# Fitting a minibinder to a DUF4145 domain

A phenylalanine near the start of the target chain is the landmark of this largely helical site. The target is a DUF4145 domain-containing protein from Actinomycetes, possibly just one domain of it, and the binder is a helical miniprotein of 85 residues. Every structure and every effect on binding below comes from computation, with no experiment behind it.

Target sequence: MLRASRVLFADPGVAATALRATVERFLTSEGISATRPSGQFRNAHERIKEWRDTDPDRPAVADLFFAVKWLGNVGTHEDSDLTTMEVLDGARVLDEAFHRLFTGPDIDAQARTINAAKGPSRQP

Starting binder: SRKRDLVELLVSLVAVALSLAAMENEDAVEKAREEFERIIRDDPDEDESETIERLAPLLTEVASLTGLPSMQPFVDAIAKAAKKD

Modelled complex:
Amino acid sequence: MLRASRVLFADPGVAATALRATVERFLTSEGISATRPSGQFRNAHERIKEWRDTDPDRPAVADLFFAVKWLGNVGTHEDSDLTTMEVLDGARVLDEAFHRLFTGPDIDAQARTINAAKGPSRQP
Amino acid sequence: SRKRDLVELLVSLVAVALSLAAMENEDAVEKAREEFERIIRDDPDEDESETIERLAPLLTEVASLTGLPSMQPFVDAIAKAAKKD
Repeated sequence: MLRASRVLFADPGVAATALRATVERFLTSEGISATRPSGQFRNAHERIKEWRDTDPDRPAVADLFFAVKWLGNVGTHEDSDLTTMEVLDGARVLDEAFHRLFTGPDIDAQARTINAAKGPSRQP
Repeated sequence: SRKRDLVELLVSLVAVALSLAAMENEDAVEKAREEFERIIRDDPDEDESETIERLAPLLTEVASLTGLPSMQPFVDAIAKAAKKD
């Protein structure tokens, strides 16, 4: 059972930390968790690099994830001076990263299937 | 489990979107926040697909309040992945 809403923030620093946490949960969903199968820990920077290095099409999106991670790192300082607009810019970066990941490959894959079939793709 | 990982990811995204929207206008998000909390409270460990189907439209609604680009392709990808066992 999931806990009640983690925290609803009006604080830009806390919001930036939450953006980084979202990147980390995405990496977990991709099989690149904070704990390697061996039991060794890997930090967020290493996790993004490993995710990036799995596929030659990922470096541009990985740069977007790195940017979100850096904002989240700044937001953990007690004297953070992040503004609401800087956090919103980080949210736009993360949104663009996911848009690229989930729109482009589907279109490319459909085009390849049509080309392979020389016509419409049909399931059995 | 893969479906549980996807639920947690979607929960994080909704929480972030709510946080950002609340920084601009706390009153505008109150109903969405209450619905989010209800979904989380009702979330059974055994029915991740239902939880995803409830969270997806909520994320779209809240994201529109923040001026974020559409998250719909990402929501669709999560829903598609969650239909796989």

Each variant is compared with the template, the best design so far. Residues belong to the binder unless assigned to the target.

## Variant 1

Q: How would binding shift if the binder took on p.Leu18Glu/p.Ala77Met?

A: It would likely weaken. In the template, Ala77 rests against target Phe102 and Leu18 has no steady partner. The variant yields no reliable pose, so neither the new charge nor the added bulk can be blamed. Both are dropped.

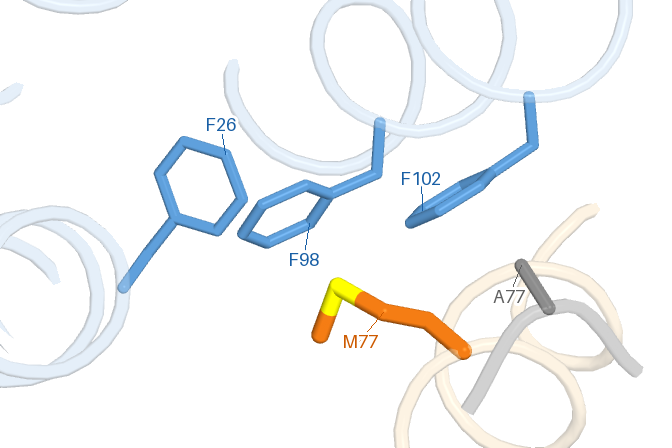
The p.Ala77Met change near target Phe26, Phe98 and Phe102, with the old side chain gray, the new one orange and target residues blue. In every panel, a dashed line is a polar contact in that particular model; the discussion ignores those that don't recur across predictions.

## Variant 2

Q: Is the interaction likely to be reinforced by p.Arg2Lys/p.Ile40Tyr/p.Leu68Asn?

A: No, it is likely undermined. Ile40 lies against target Arg3 and Leu68 against target Ala91, while Arg2 has no lasting contact. Polar asparagine may replace leucine poorly, but the new pose is too uncertain to tell. The template stays.

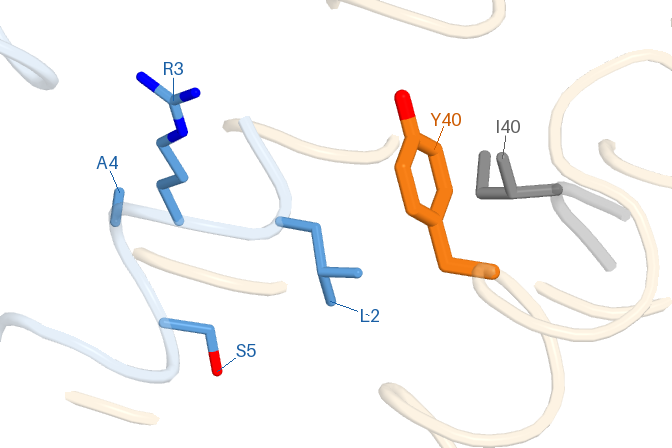
The p.Ile40Tyr change beside target Leu2, Arg3, Ala4 and Ser5.

## Variant 3

Q: Which direction does predicted affinity move with p.Glu8Ile/p.Arg41Phe?

A: Downward. Glu8 forms a salt bridge with target Arg25, which isoleucine cannot do, and Arg41 has no regular partner. With no trustworthy pose for the variant, the cause remains open. Neither change is kept.

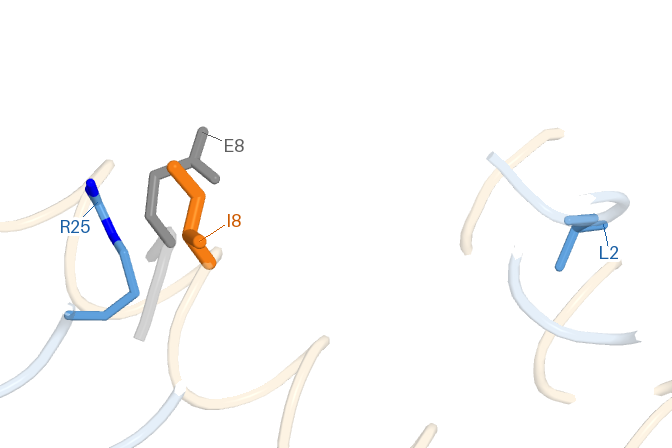
The p.Glu8Ile change with target Leu2 and Arg25.

## Variant 4

Q: How would binding shift with p.Ile40Val?

A: It would probably not shift. The shorter valine gives up isoleucine's contact with target Arg3, suggesting that this contact contributes little. Ile40 stays.

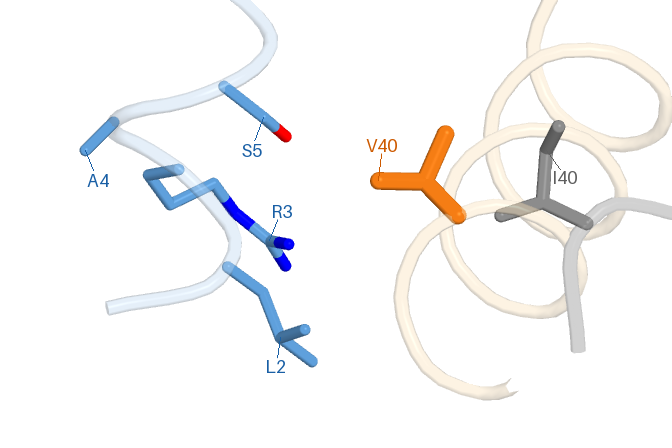
The p.Ile40Val change beside target Leu2, Arg3, Ala4 and Ser5.

## Variant 5

Q: Is the interaction likely to be reinforced by p.Arg2Gln/p.Leu18Val/p.Met71Tyr?

A: No, it is likely undermined. Of these positions, only Met71 steadily touches the target, at Asp95. A rigid ring might fit there less easily than flexible methionine, but no dependable pose emerges to check this. The changes are discarded.

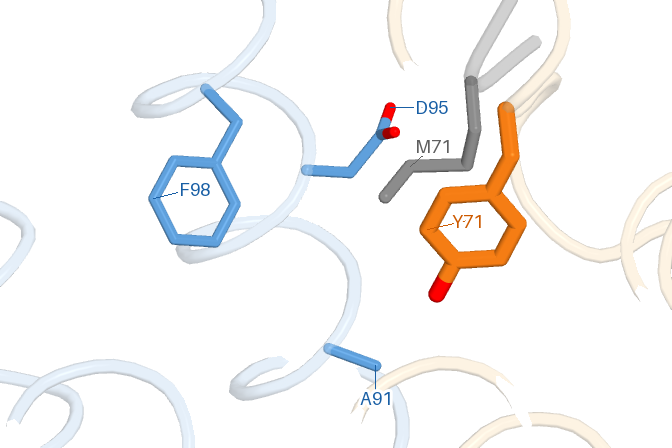
The p.Met71Tyr change near target Ala91, Asp95 and Phe98.

## Variant 6

Q: Which direction does predicted affinity move with p.Ala15Val/p.Arg33Glu?

A: Sharply upward. Neither original residue holds a steady contact. Now Val15 nestles against target Phe9 and Ala18, and Glu33 also reaches target Phe9. Along the first helix, Ser12 gains contact with target Ala21, Leu9 with target Thr22, and Glu8 makes a backbone hydrogen bond with target Arg25.

Valine plausibly fills a hydrophobic gap, while glutamate may suit this arginine-rich part of the target. Their shares cannot be separated. This becomes the template.

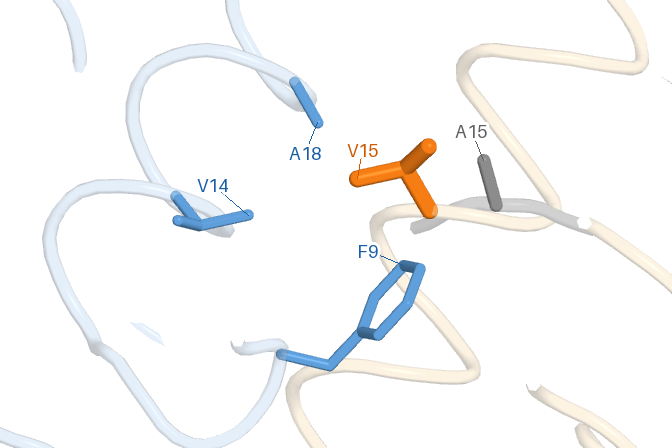
The p.Ala15Val change among target Phe9, Val14 and Ala18.

## Variant 7

Q: How would binding shift with p.Val15Ile/p.Glu33Met?

A: It would likely weaken greatly. Both positions keep their partners, but Ser12 loses its hydrogen bond to target Thr22 and its packing against target Arg25. The larger isoleucine may push the helix away, or losing the negative charge may matter. Val15 and Glu33 remain.

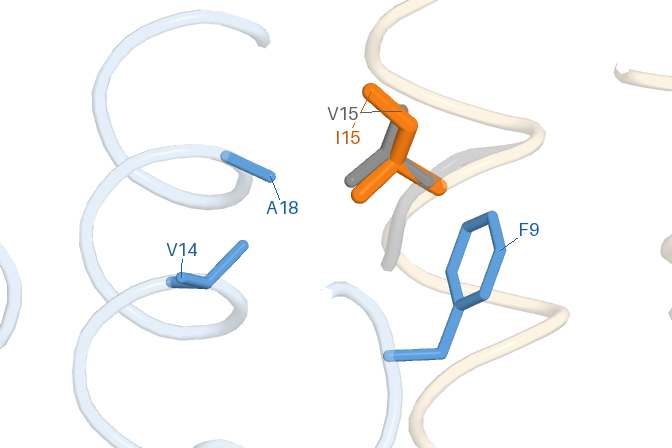
The p.Val15Ile change among target Phe9, Val14 and Ala18.

## Variant 8

Q: Is the interaction likely to be reinforced by p.Pro69Phe/p.Ser70Gly/p.Phe74Val?

A: Yes, it is likely reinforced. Phe69 only grazes target Asp95, where proline packed, but Gly70 and Met71 gain backbone hydrogen bonds to that aspartate. Val74 keeps the old ring's contacts with target Phe98 and Phe102. Elsewhere, Glu33 gains a salt bridge with target Arg6, and Leu20 reaches target Val87.

Smaller side chains may let the fourth helix settle closer, though no single change is isolated. All three enter the template.

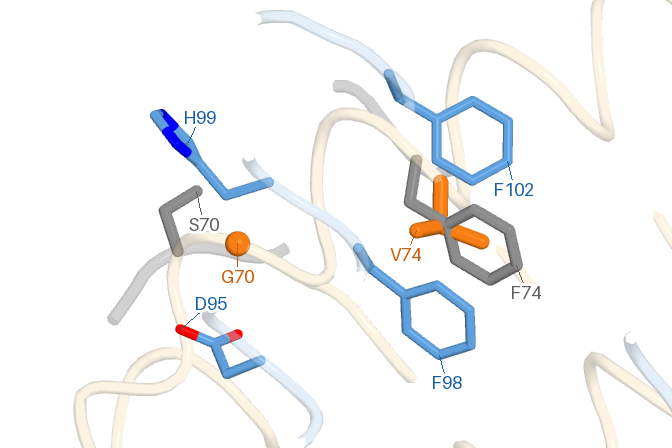
The p.Phe74Val and p.Ser70Gly changes facing target Asp95, Phe98, His99 and Phe102.

## Variant 9

Q: Which direction does predicted affinity move with p.Arg2Leu/p.Glu8Gln/p.Leu18Ile?

A: Nowhere; it stays about level. Leu2 loses arginine's hydrogen bond to the backbone of target Ser29. Gln8 preserves the contacts with target Arg25, and Ile18 still meets target Phe9. A charge at position 8 therefore seems dispensable in this setting. The template is unchanged.

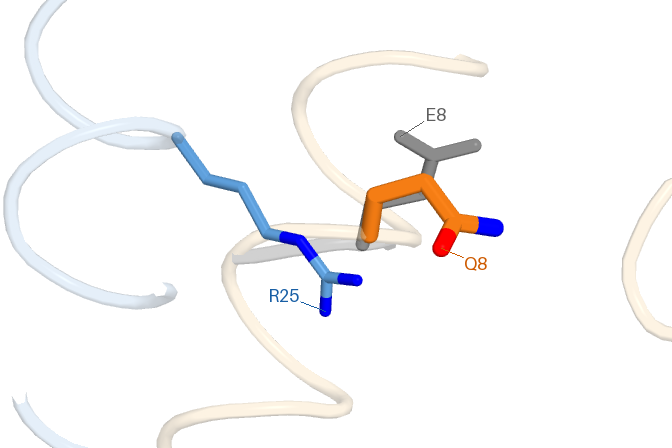
The p.Glu8Gln change beside target Arg25.

## Variant 10

Q: How would binding shift with p.Ala22Pro/p.Gly70Pro/p.Met71Phe?

A: It would likely weaken severely. Ala22 sits against target Phe9 and Ala10, whereas Pro22 merely brushes that phenylalanine. Positions 70 and 71 both lose their backbone hydrogen bonds to target Asp95, and the pose moves. Proline has no backbone NH to donate and can distort helices, a plausible contributor here. None is retained.

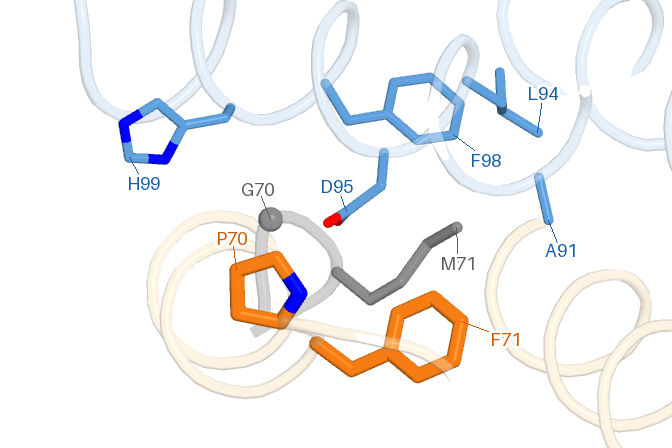
The p.Met71Phe and p.Gly70Pro changes near target Ala91, Leu94, Asp95, Phe98 and His99.

## Variant 11

Q: Is the interaction likely to be reinforced by p.Glu26Trp?

A: No, it is likely left as is. Glu26 only skims target Arg6 and Ala10, and tryptophan finds no steady partner. Glu33 loses its salt bridge to target Arg6 while Glu24 gains one to target Arg92, perhaps an even trade. Glu26 stays.

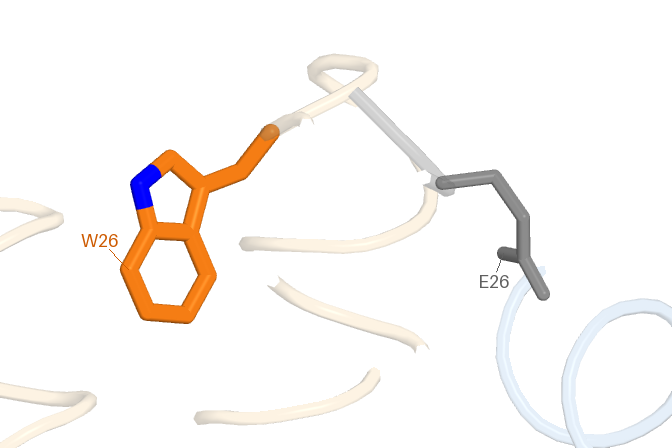
The p.Glu26Trp change, with the old binder laid onto the new pose and no target residue close enough to draw.

## Variant 12

Q: Which direction does predicted affinity move with p.Ser12Leu?

A: Steeply downward. Leucine still touches target Ala21, Thr22 and Arg25, but cannot make serine's hydrogen bond to the threonine. Glu8 also loses its backbone hydrogen bond with target Arg25, and a new salt bridge from Asp5 to that arginine does not compensate. This spot appears to need a small, polar side chain, so Ser12 stays.

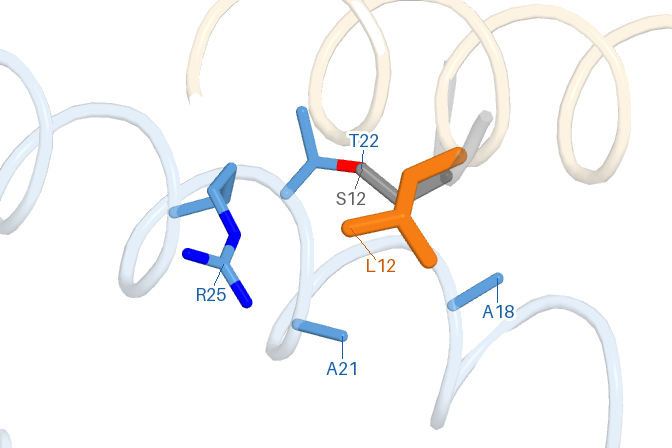
The p.Ser12Leu change among target Ala18, Ala21, Thr22 and Arg25.

## Variant 13

Q: How would binding shift with p.Glu37Asp?

A: It would probably not shift. Faint contacts with target Arg6, Val7 and Phe9 give way to an equally faint one with target Ala4. The charge is preserved and the position looks peripheral. The template keeps Glu37.

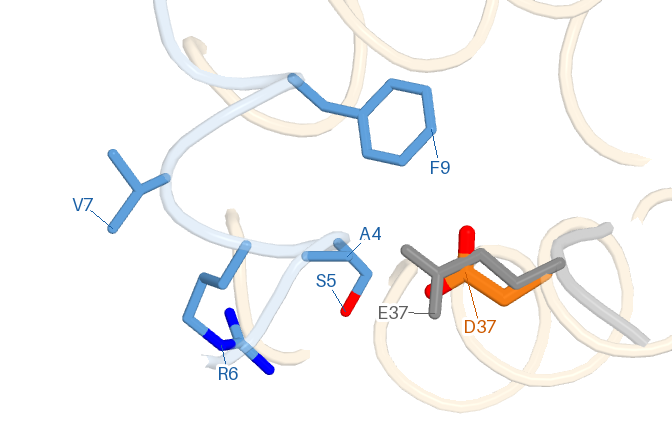
The p.Glu37Asp change near target Ala4, Ser5, Arg6, Val7 and Phe9.

## Variant 14

Q: Is the interaction likely to be reinforced by p.Ala22Met?

A: No, it is likely badly undermined. Methionine leaves alanine's place against target Phe9 and Ala10 and lies on target Arg6 instead. Glu33 loses its salt bridge to that arginine, and Arg2 its hydrogen bond to target Ser29. The space seems too tight for a long side chain. Ala22 remains.

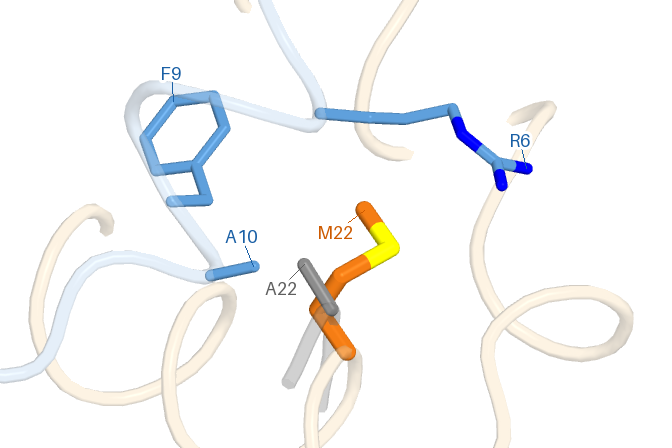
The p.Ala22Met change with target Arg6, Phe9 and Ala10.

## Variant 15

Q: Which direction does predicted affinity move with p.Phe36Met?

A: Far downward. Phe36 packs against target Phe9, whereas methionine touches target Leu2 instead. Val15 also loses target Ala18, and Ser12 loses target Ala21. The pairing of aromatic rings may steady the whole first helix on the target. Phe36 is retained.

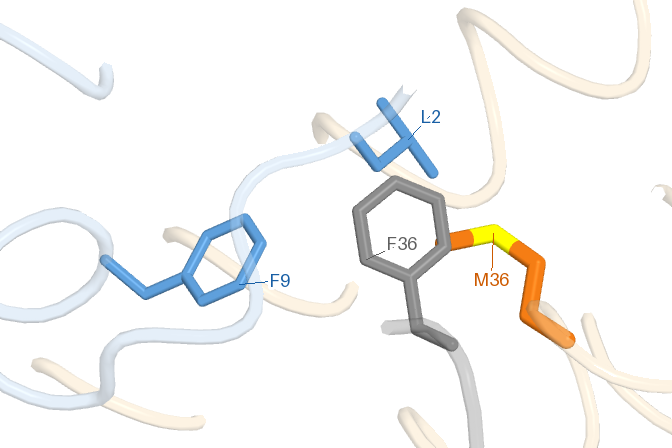
The p.Phe36Met change with target Leu2 and Phe9.

## Variant 16

Q: How would binding shift with p.Leu20Val?

A: It would probably strengthen. Valine releases target Val87 but holds target Leu88. Met23 now reaches that leucine too, Glu24 forms a salt bridge with target Arg92, and Pro73 meets target Phe102, although Asp5 and Leu68 give up contacts. The shorter side chain may allow a snugger fit. This is the new template.

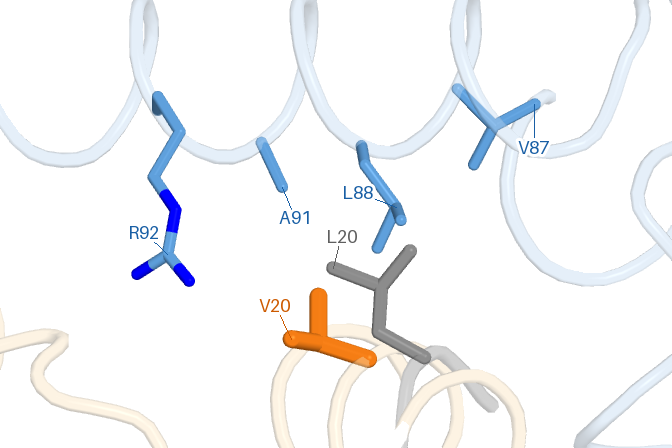
The p.Leu20Val change facing target Val87, Leu88, Ala91 and Arg92.

## Variant 17

Q: Is the interaction likely to be reinforced by p.Arg4Gln/p.Asp5Gln/p.Met23Ile?

A: No, it is likely left as is. Position 4 still has no steady partner, and position 5 still touches target Thr28. Ile23 keeps target Thr84, Val87 and Leu88 but loses methionine's reach to target Ala10 and Pro12. New contacts from Val16 to target Ala91 and Glu24 to target Leu88 may offset this. The template stands.

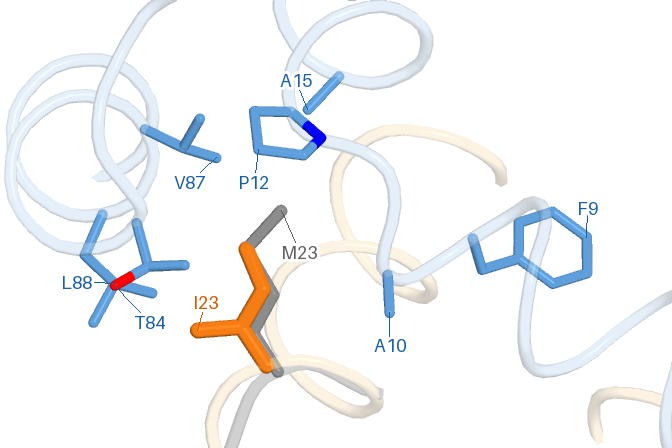
The p.Met23Ile change among target Phe9, Ala10, Pro12, Ala15, Thr84, Val87 and Leu88.

## What this target wants

The best design is variant 16, carrying p.Ala15Val/p.Leu20Val/p.Arg33Glu/p.Pro69Phe/p.Ser70Gly/p.Phe74Val. Its interface is confidently modelled, and its predicted binding is far stronger than the starting binder's.

Final binder: SRKRDLVELLVSLVVVALSVAAMENEDAVEKAEEEFERIIRDDPDEDESETIERLAPLLTEVASLTGLFGMQPVVDAIAKAAKKD

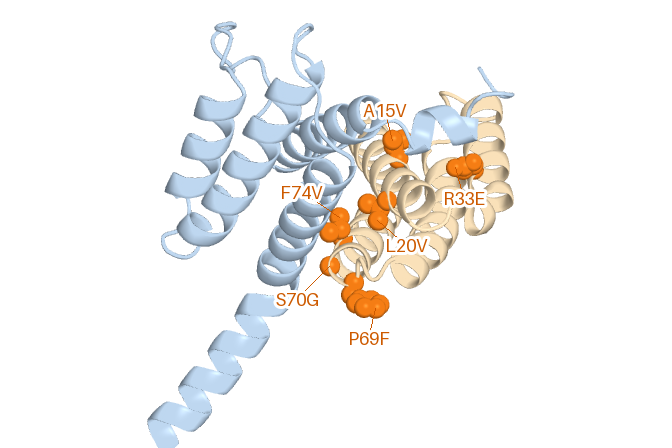
The final complex, with the target pale blue, the binder pale orange and side chains that differ from the start as orange spheres.

The predictions favor a close enclosure of target Phe9, with aromatic Phe36, compact Val15 and tiny Ala22. They favor small, polar Ser12 bonding to target Thr22, and a short hydrophobic residue at position 20 against target Leu88. Leu9, Leu13, Val16 and Met23 complete the first helix's nonpolar face.

In the favored model, Gly70 and Met71 make backbone hydrogen bonds to target Asp95, while Val74 meets target Phe98 and Phe102. At the rim, Glu24 and Glu30 pair with target Arg92 and Arg6 respectively, though neither is tested by substitution.

The predictions argue against bulk at positions 12 and 22, against removing the ring at 36 and, less certainly because other changes accompany them, against proline at 22 or 70 and aromatic rings at 71.